# Substitutions in a minibinder against a contact-dependent growth inhibition immunity protein

The site on this contact-dependent growth inhibition system immunity protein posed a mixed chemical problem. Tryptophan, phenylalanine and leucine side chains lay among acids and arginines, so a binder had to cover greasy surfaces while accommodating charges of both signs. Every structure and binding outcome here was computed, and none was measured.

Target sequence: MPFDPRLTLEQLEGEKWSPPAPHSTTLERSVADLRGRPVDSLSAWELARLIGQKIGLKFLVPYALERLLAEREQGLMFLDDDLLTALLRCGEFFRENEASLAAKLLAFAESLDDEGPYLPPLIEKFRCETSR

Starting binder, 70 residues: MDFFERRAQRYLAKIKDESVREKLREKLAEYRKTGEKYKEDPQKYEDIVYEKVKALEEIVDEYKEELRKQ

Co-folded model of the target and the binder:
Amino acid sequence: MPFDPRLTLEQLEGEKWSPPAPHSTTLERSVADLRGRPVDSLSAWELARLIGQKIGLKFLVPYALERLLAEREQGLMFLDDDLLTALLRCGEFFRENEASLAAKLLAFAESLDDEGPYLPPLIEKFRCETSR
Amino acid sequence: MDFFERRAQRYLAKIKDESVREKLREKLAEYRKTGEKYKEDPQKYEDIVYEKVKALEEIVDEYKEELRKQ
Repeated sequence: MPFDPRLTLEQLEGEKWSPPAPHSTTLERSVADLRGRPVDSLSAWELARLIGQKIGLKFLVPYALERLLAEREQGLMFLDDDLLTALLRCGEFFRENEASLAAKLLAFAESLDDEGPYLPPLIEKFRCETSR
Repeated sequence: MDFFERRAQRYLAKIKDESVREKLREKLAEYRKTGEKYKEDPQKYEDIVYEKVKALEEIVDEYKEELRKQ
């Protein structure tokens, strides 16, 4: 769904989280902080961190996929695979909510012809999860 | 080598723009000064490393943005 990427996830979800607990982890505190940042100010690494924690997927999955595809077209994917790997770990969300985007991500991922030890198992897992 | 150093070195191996490389080297030098100071407090160390990685990733993200505009 299109949205104004100058907004924060806090604004988009219409929900303010309680402050992190006194003994919260760095991860818990960081994702709470990232929810208060404009989406368009988040790096690929920060987006992947939120997506990895299954936060804001309704907004971040379409946004991150669009960014991933644009970076591929511009020859930028060689720098990192943070968005790709984070999205591939969201198979259940894609199956339940974004079947057309799942097909798009799968076609993209399969076109890479990656033969390393890391991406092929992730792609296979995603394929299985999204074909149920 | 830890996560920050591995990631910074991979970026330095892949990015040829000298202005960007200089910014990455500055962050790597700053990170190395963080060193032994916080080893005894794992949570504070993790917080500091997170902030250093965040700063590194911002440099790379800005570079990607500049390339997208070309």

In the starting model, the binder's third helix ran from target T26 past W45 to L76, while its first helix reached target F78, L79 and D82. Each mutant carried substitutions in the binder and was compared with the incumbent, the best design so far.

## I15Y and E57N

Basically, I15Y with E57N pushed predicted binding sharply downward. Binder I15, in a loop, had rested on target L79, and binder E57, in the third helix, on target W45. The mutant could not be placed reliably, so no new contacts were available to explain the loss.

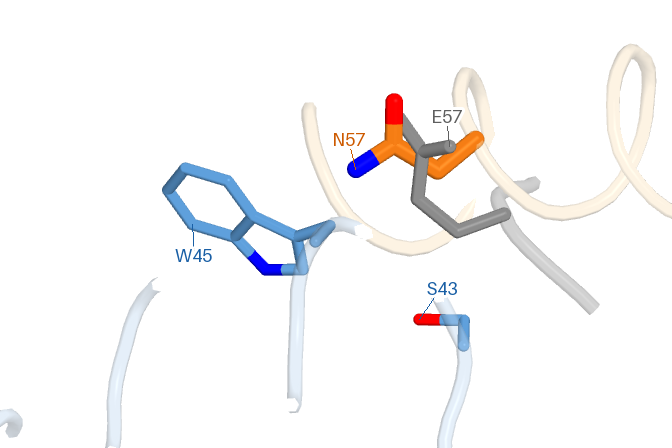
E57N near target S43 and W45, with the old side chain gray, the new one orange and target residues blue. In every panel, a dashed line is a polar contact in that particular model; the text follows the consensus of the predictions, so the two can differ.

## K37A and E57D

When K37A and E57D were introduced, predicted binding declined. Binder position 37, in the second helix, had no lasting target contact either way. The shorter D57 only grazed target W45, and binder K14 lost its hydrogen bond to the target F78 backbone. Poorer coverage of the tryptophan may have contributed.

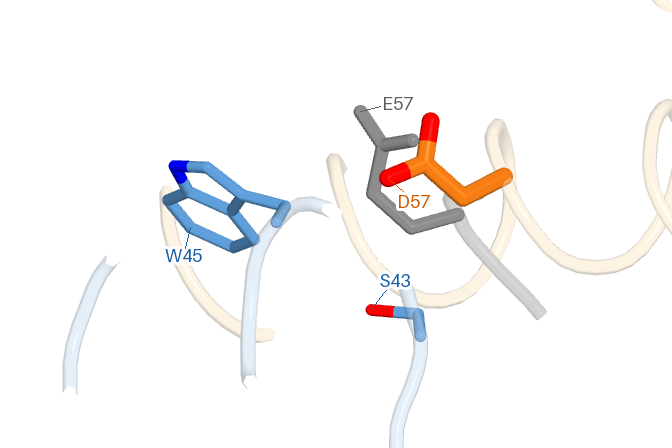
E57D near target S43 and W45.

## F3E and V53T

The summary for F3E with V53T was a predicted improvement, and this mutant became the incumbent. Binder F3 had only brushed target W45, and E3 made no lasting contact. Binder T53, branched like valine, still lay against that tryptophan, while binder Y11 and I15 gained contact with target F78. Both substitutions added polarity, but the contacts did not clearly explain the gain.

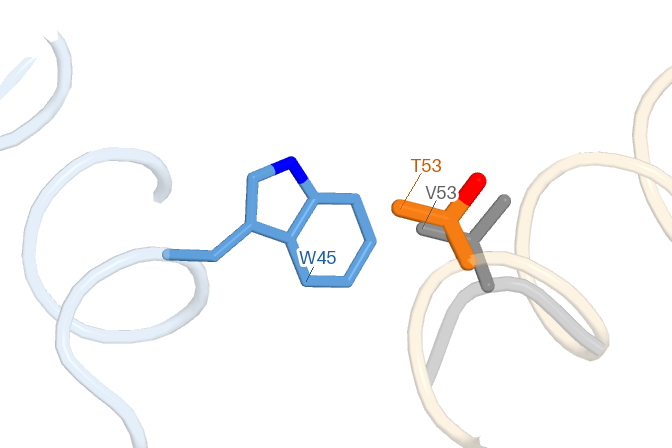
V53T beside target W45.

## Y50L and V60M

Carrying Y50L and V60M, the binder formed a much weaker predicted interaction than the incumbent. Binder Y50 had spanned target T26, S30, W45 and R49, whereas leucine missed S30. Binder M60 met target L79 instead of F78, and the binder shifted. A broad aromatic ring probably filled the space at position 50 better, although methionine could have shared the blame.

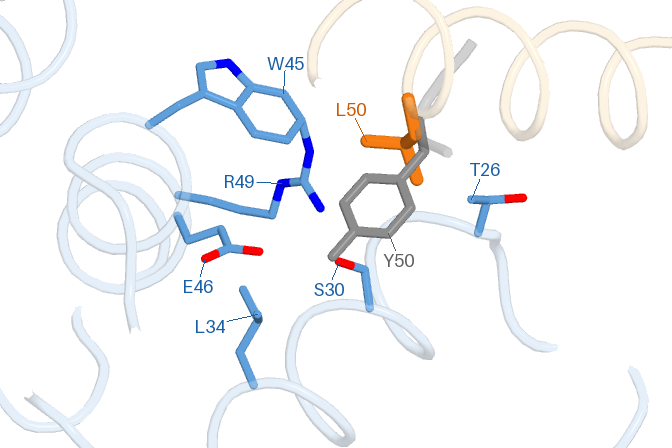
Y50L among target T26, S30, W45 and R49.

## Y11F and D47E

The predicted affinity for Y11F with D47E was flagged as sharply down. Without its hydroxyl, binder residue 11 kept target L79 but lost F78. Binder D47 had hydrogen-bonded to target T26 and formed a salt bridge with R29, and the longer E47 skimmed both. These chemically conservative changes thus disturbed separate parts of the interface.

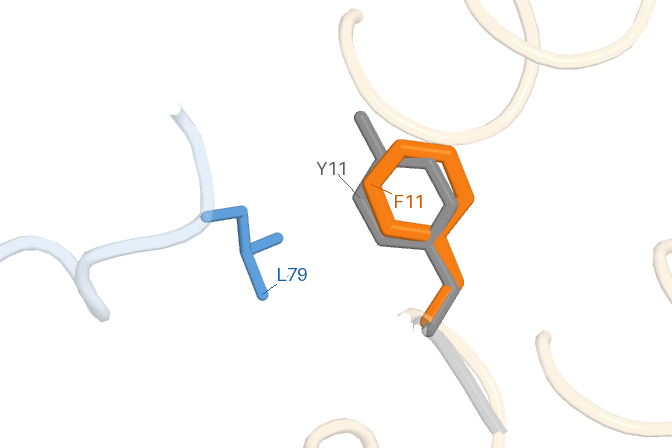
Y11F near target L79, with the old binder laid onto the new pose.

## E46L and R68K

E46L with R68K was expected to lower affinity. Binder E46 had leaned on target T26, which leucine hardly reached. Binder K68 kept arginine's salt bridge to target E71 and its contact with L76, but lost the hydrogen bond to Q74. Lysine may have preserved the charge without replacing the wider bonding reach of a guanidinium group.

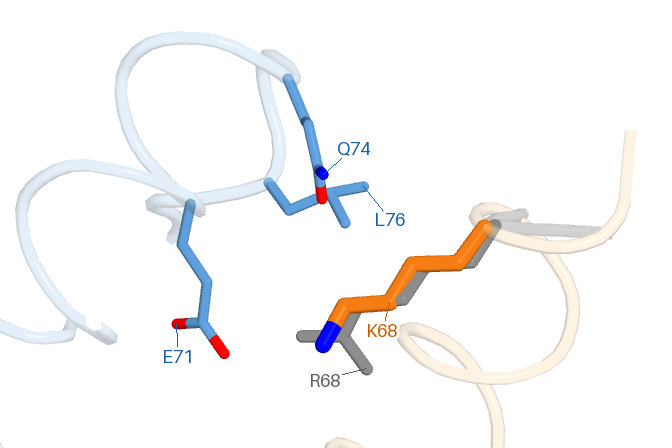
R68K beside target E71, Q74 and L76.

## E58H and D61E

Basically, E58H with D61E pushed predicted binding upward, and both were carried forward. Binder E58 had made no lasting contact in the incumbent, whereas histidine lay against target E46 and hydrogen-bonded to it. Binder E61 kept aspartate's contacts with target S43 and R67 and added a hydrogen bond to the A44 backbone. These new bonds plausibly outweighed its approach to the like-charged target E71.

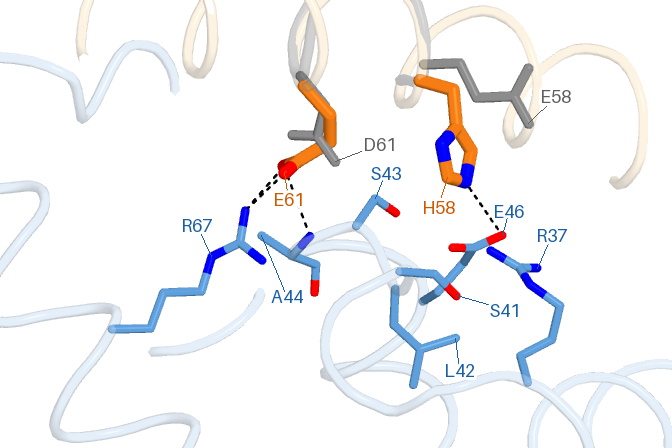
D61E and E58H near target S43, A44, E46 and R67.

## D47P and Y50Q

When D47P and Y50Q entered the incumbent, predicted binding fell steeply. Binder P47 lost the bonds to target T26 and R29, and proline also tends to disrupt helices. Binder Q50 left target S30 and W45 and only grazed T26 and R49. The binder moved, consistent with the loss of neighbouring polar and aromatic anchors.

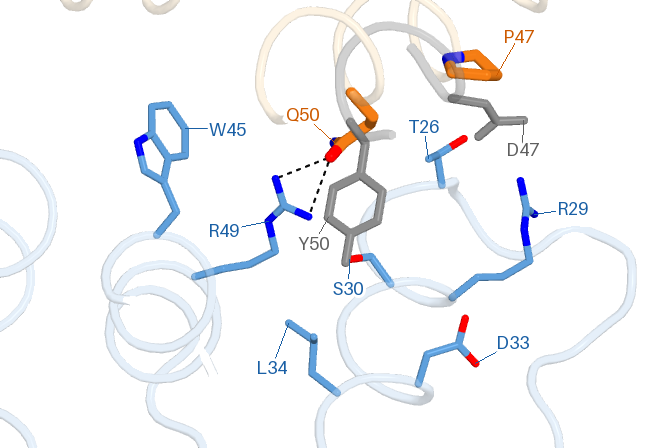
Y50Q and D47P near target T26, R29, S30, W45 and R49.

## Y50L and E57R

The summary for Y50L with E57R was a large predicted setback. Binder L50 retained only target T26. Binder R57 still lay on target W45 but brought its positive charge near R49, and the pose changed. Repulsion may have contributed, though every replacement of Y50 had now accompanied a large loss, which pointed toward the ring's importance.

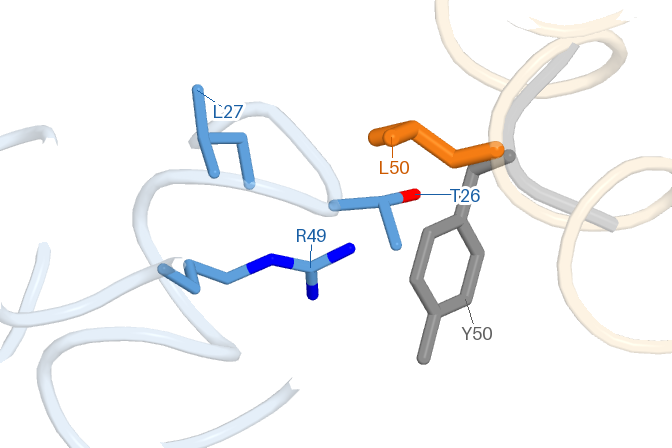
Y50L near target T26, L27 and R49, with the old binder laid onto the new pose.

## E57L and E61N

Carrying E57L and E61N, the binder was predicted to interact far more weakly than the incumbent. Binder L57 stayed on target W45 and removed an acid from near target D82. However, the short, neutral N61 lost the bonds to target A44 and R67 and scarcely met S43. The binder shifted, suggesting that charge relief could not compensate.

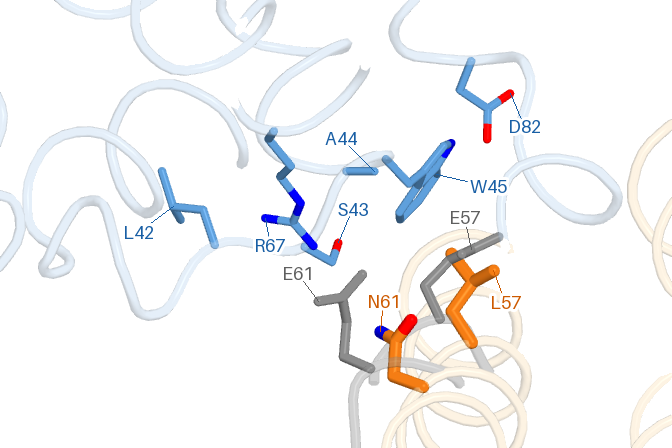
E61N and E57L near target S43, A44, W45, R67 and D82.

## K64E and R68E

The predicted affinity for K64E with R68E was flagged as far lower. Binder K64 and R68, late in the third helix, had each formed a salt bridge with target E71 and lain against L76. No dependable pose emerged for the mutant. Repulsion between the new acids and target E71 was a reasonable inference.

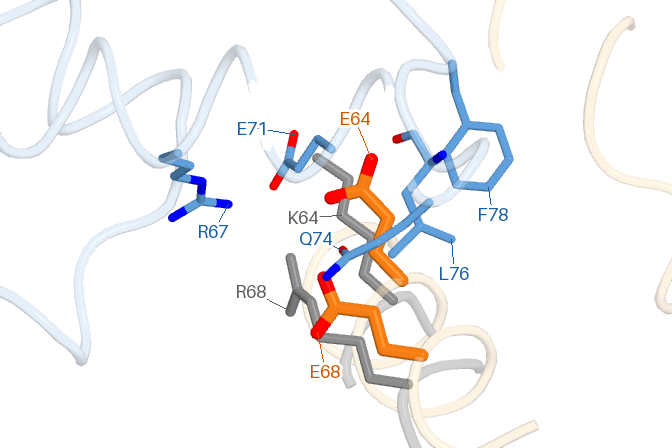
K64E and R68E near target R67, E71, Q74 and L76, with the mutant laid onto the earlier design's pose.

## R10H and E61G

R10H with E61G was expected to reduce affinity. Binder H10 kept contact with target L79 and traded a salt bridge to D81 for a hydrogen bond to the F78 backbone. Binder G61 gave up target S43, A44 and R67. The missing side chain and glycine's poor helix propensity may both have mattered.

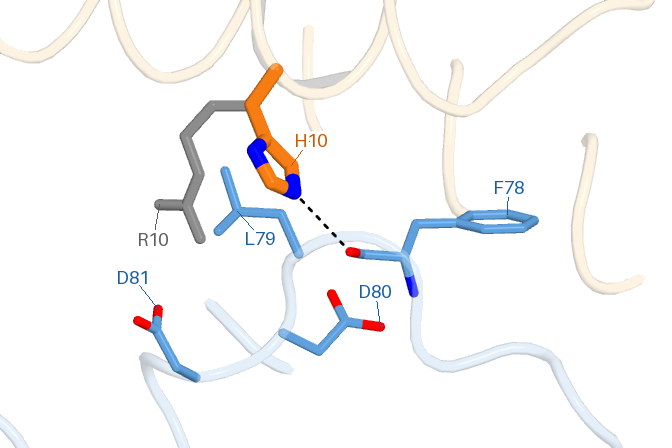
R10H near target F78, L79 and D81.

## K54S and E57S

Basically, K54S with E57S moved predicted binding upward, making a new incumbent. Binder K54 had paired with target D33 but sat near the positive R37, and serine instead hydrogen-bonded to target E46. Binder S57 kept target W45, bonded to S43 and removed the acid near D82. Small hydroxyls seemed to suit this stretch of mixed charge, even though binder R10 lost its salt bridge to target D81.

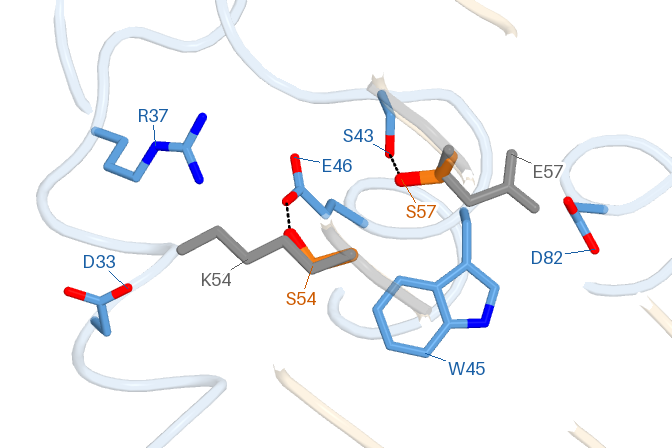
E57S and K54S near target D33, R37, S43, W45, E46 and D82.

## E51K and H58E

When E51K and H58E were introduced, predicted binding declined. Binder position 51 made no lasting contact with either charge. Binder E58 gained a salt bridge to target R37, but gave up histidine's contact with target S43 and hydrogen bond to E46, and placed its own charge near that acid. The exchange appeared unfavorable, supporting histidine here.

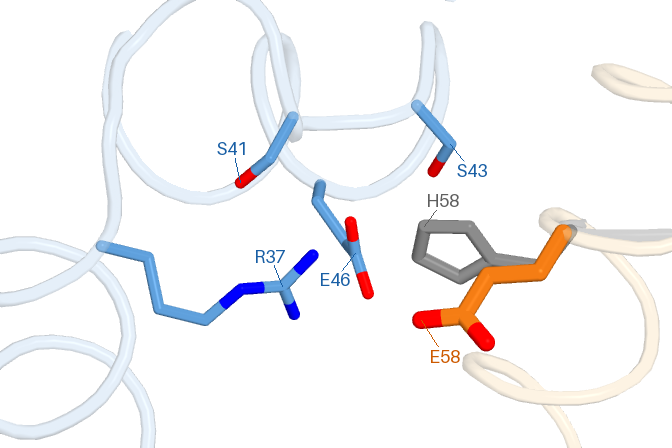
H58E near target R37, S43 and E46.

## S54H and K64N

The summary for S54H with K64N was a major predicted setback. Binder H54 kept the hydrogen bond to target E46 and added contact with W45. Binder N64 lost lysine's salt bridges to target E71 and D80 and only brushed L76, M77 and L79. Losing a long, positive side chain was the likelier cause, although binder D47 also parted from target R29.

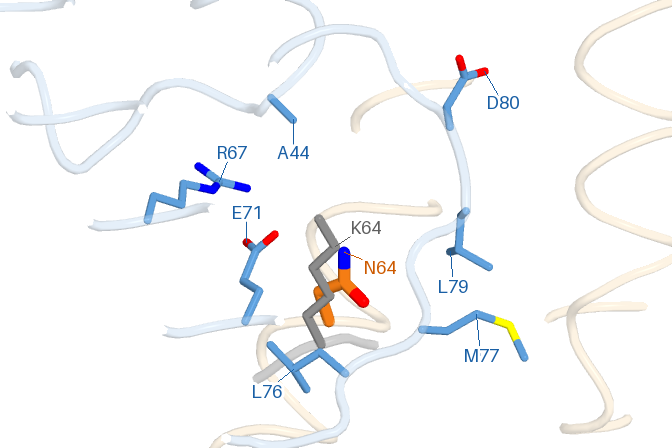
K64N near target E71, L76, L79 and D80.

## D47E and E61Q

Carrying D47E and E61Q, the binder roughly matched the incumbent in predicted binding, and neither substitution was kept. Binder E47 lost the hydrogen bond to target T26 but this time held the salt bridge to R29. Binder Q61 lost the target A44 bond, yet stayed on S43 and hydrogen-bonded to R67. Polar reach may therefore have mattered more than charge at position 61.

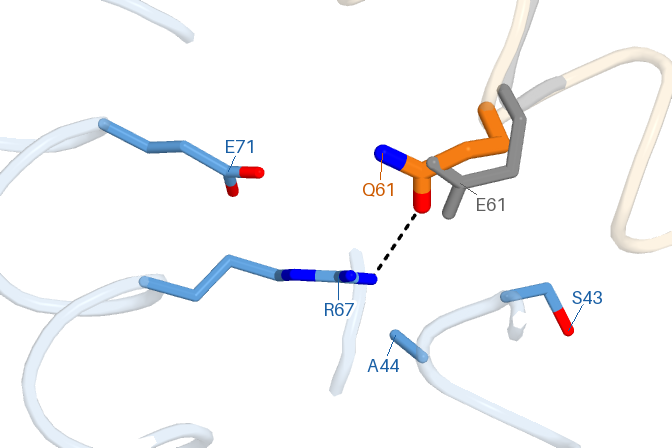
E61Q near target S43, A44 and R67.

## I15L and R68K

The predicted affinity for I15L with R68K was flagged as down. Binder L15 rested on target L79 as isoleucine had. Binder K68 still touched target Q74 and L76, but lost both the E71 salt bridge and the Q74 hydrogen bond. That hydrogen bond had vanished in both R68K mutants, suggesting a preference for arginine.

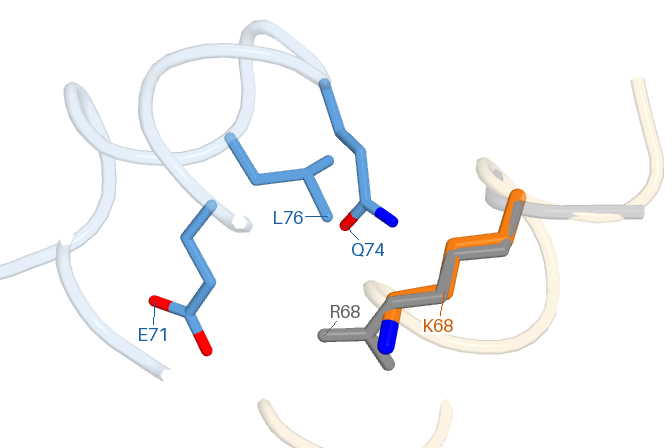
R68K near target E71, Q74 and L76.

## I15R and D47E

I15R with D47E was expected to lower affinity greatly. Binder R15 made only glancing contact with the hydrophobic target L79. Binder E47 lay against target T26 without the hydrogen bond or the R29 salt bridge. Since D47E had been tolerated alongside E61Q, arginine was suspect, though the lost salt bridge could also have contributed.

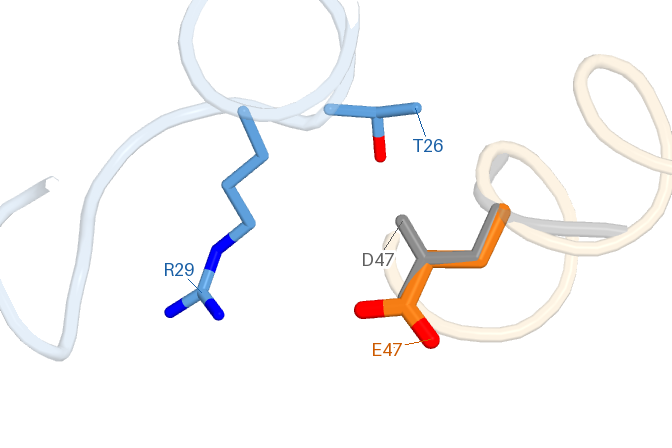
D47E near target T26 and R29.

## The final design and the target's preferences

The best design carried F3E, V53T, E58H, D61E, K54S and E57S. Its predicted binding was far better than that of the start, and its interface was modelled with confidence.

Final sequence: MDEFERRAQRYLAKIKDESVREKLREKLAEYRKTGEKYKEDPQKYEDIVYEKTSALSHIVEEYKEELRKQ

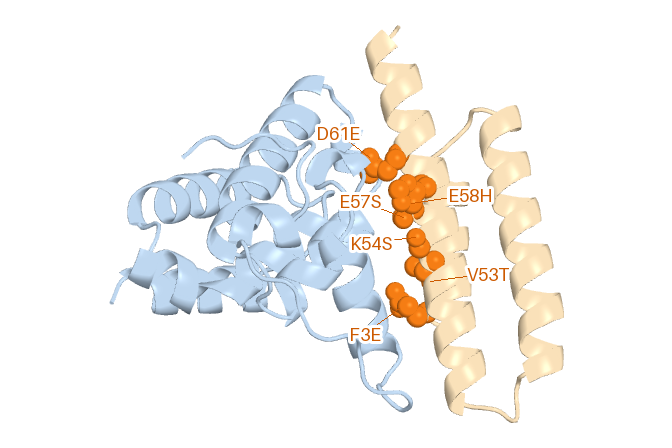
The final complex, with the target pale blue, the binder pale orange and side chains that differ from the start as orange spheres.

Because substitutions came in pairs, individual preferences remained inferences. The predictions favored a third helix anchored by binder Y50 across target T26, S30, W45 and R49, with D47 bonding to target T26 and R29. Along its middle, they favored small hydroxyl side chains at binder positions 53, 54 and 57, facing target S43, W45 and E46, and histidine at 58 beside target E46.

Farther along, they favored a long polar side chain, glutamate or glutamine, at binder position 61 to reach target R67. Binder K64 and R68 supplied positive charge for target E71 and D80 while covering L76. Around target F78 and L79, the predictions favored keeping binder Y11 and I15.

The changes to avoid, by these predictions, were removing the ring at binder position 50, proline at 47, shortening 61 or 64, large replacements at 15, acids at 58, 64 or 68, and lysine in place of R68.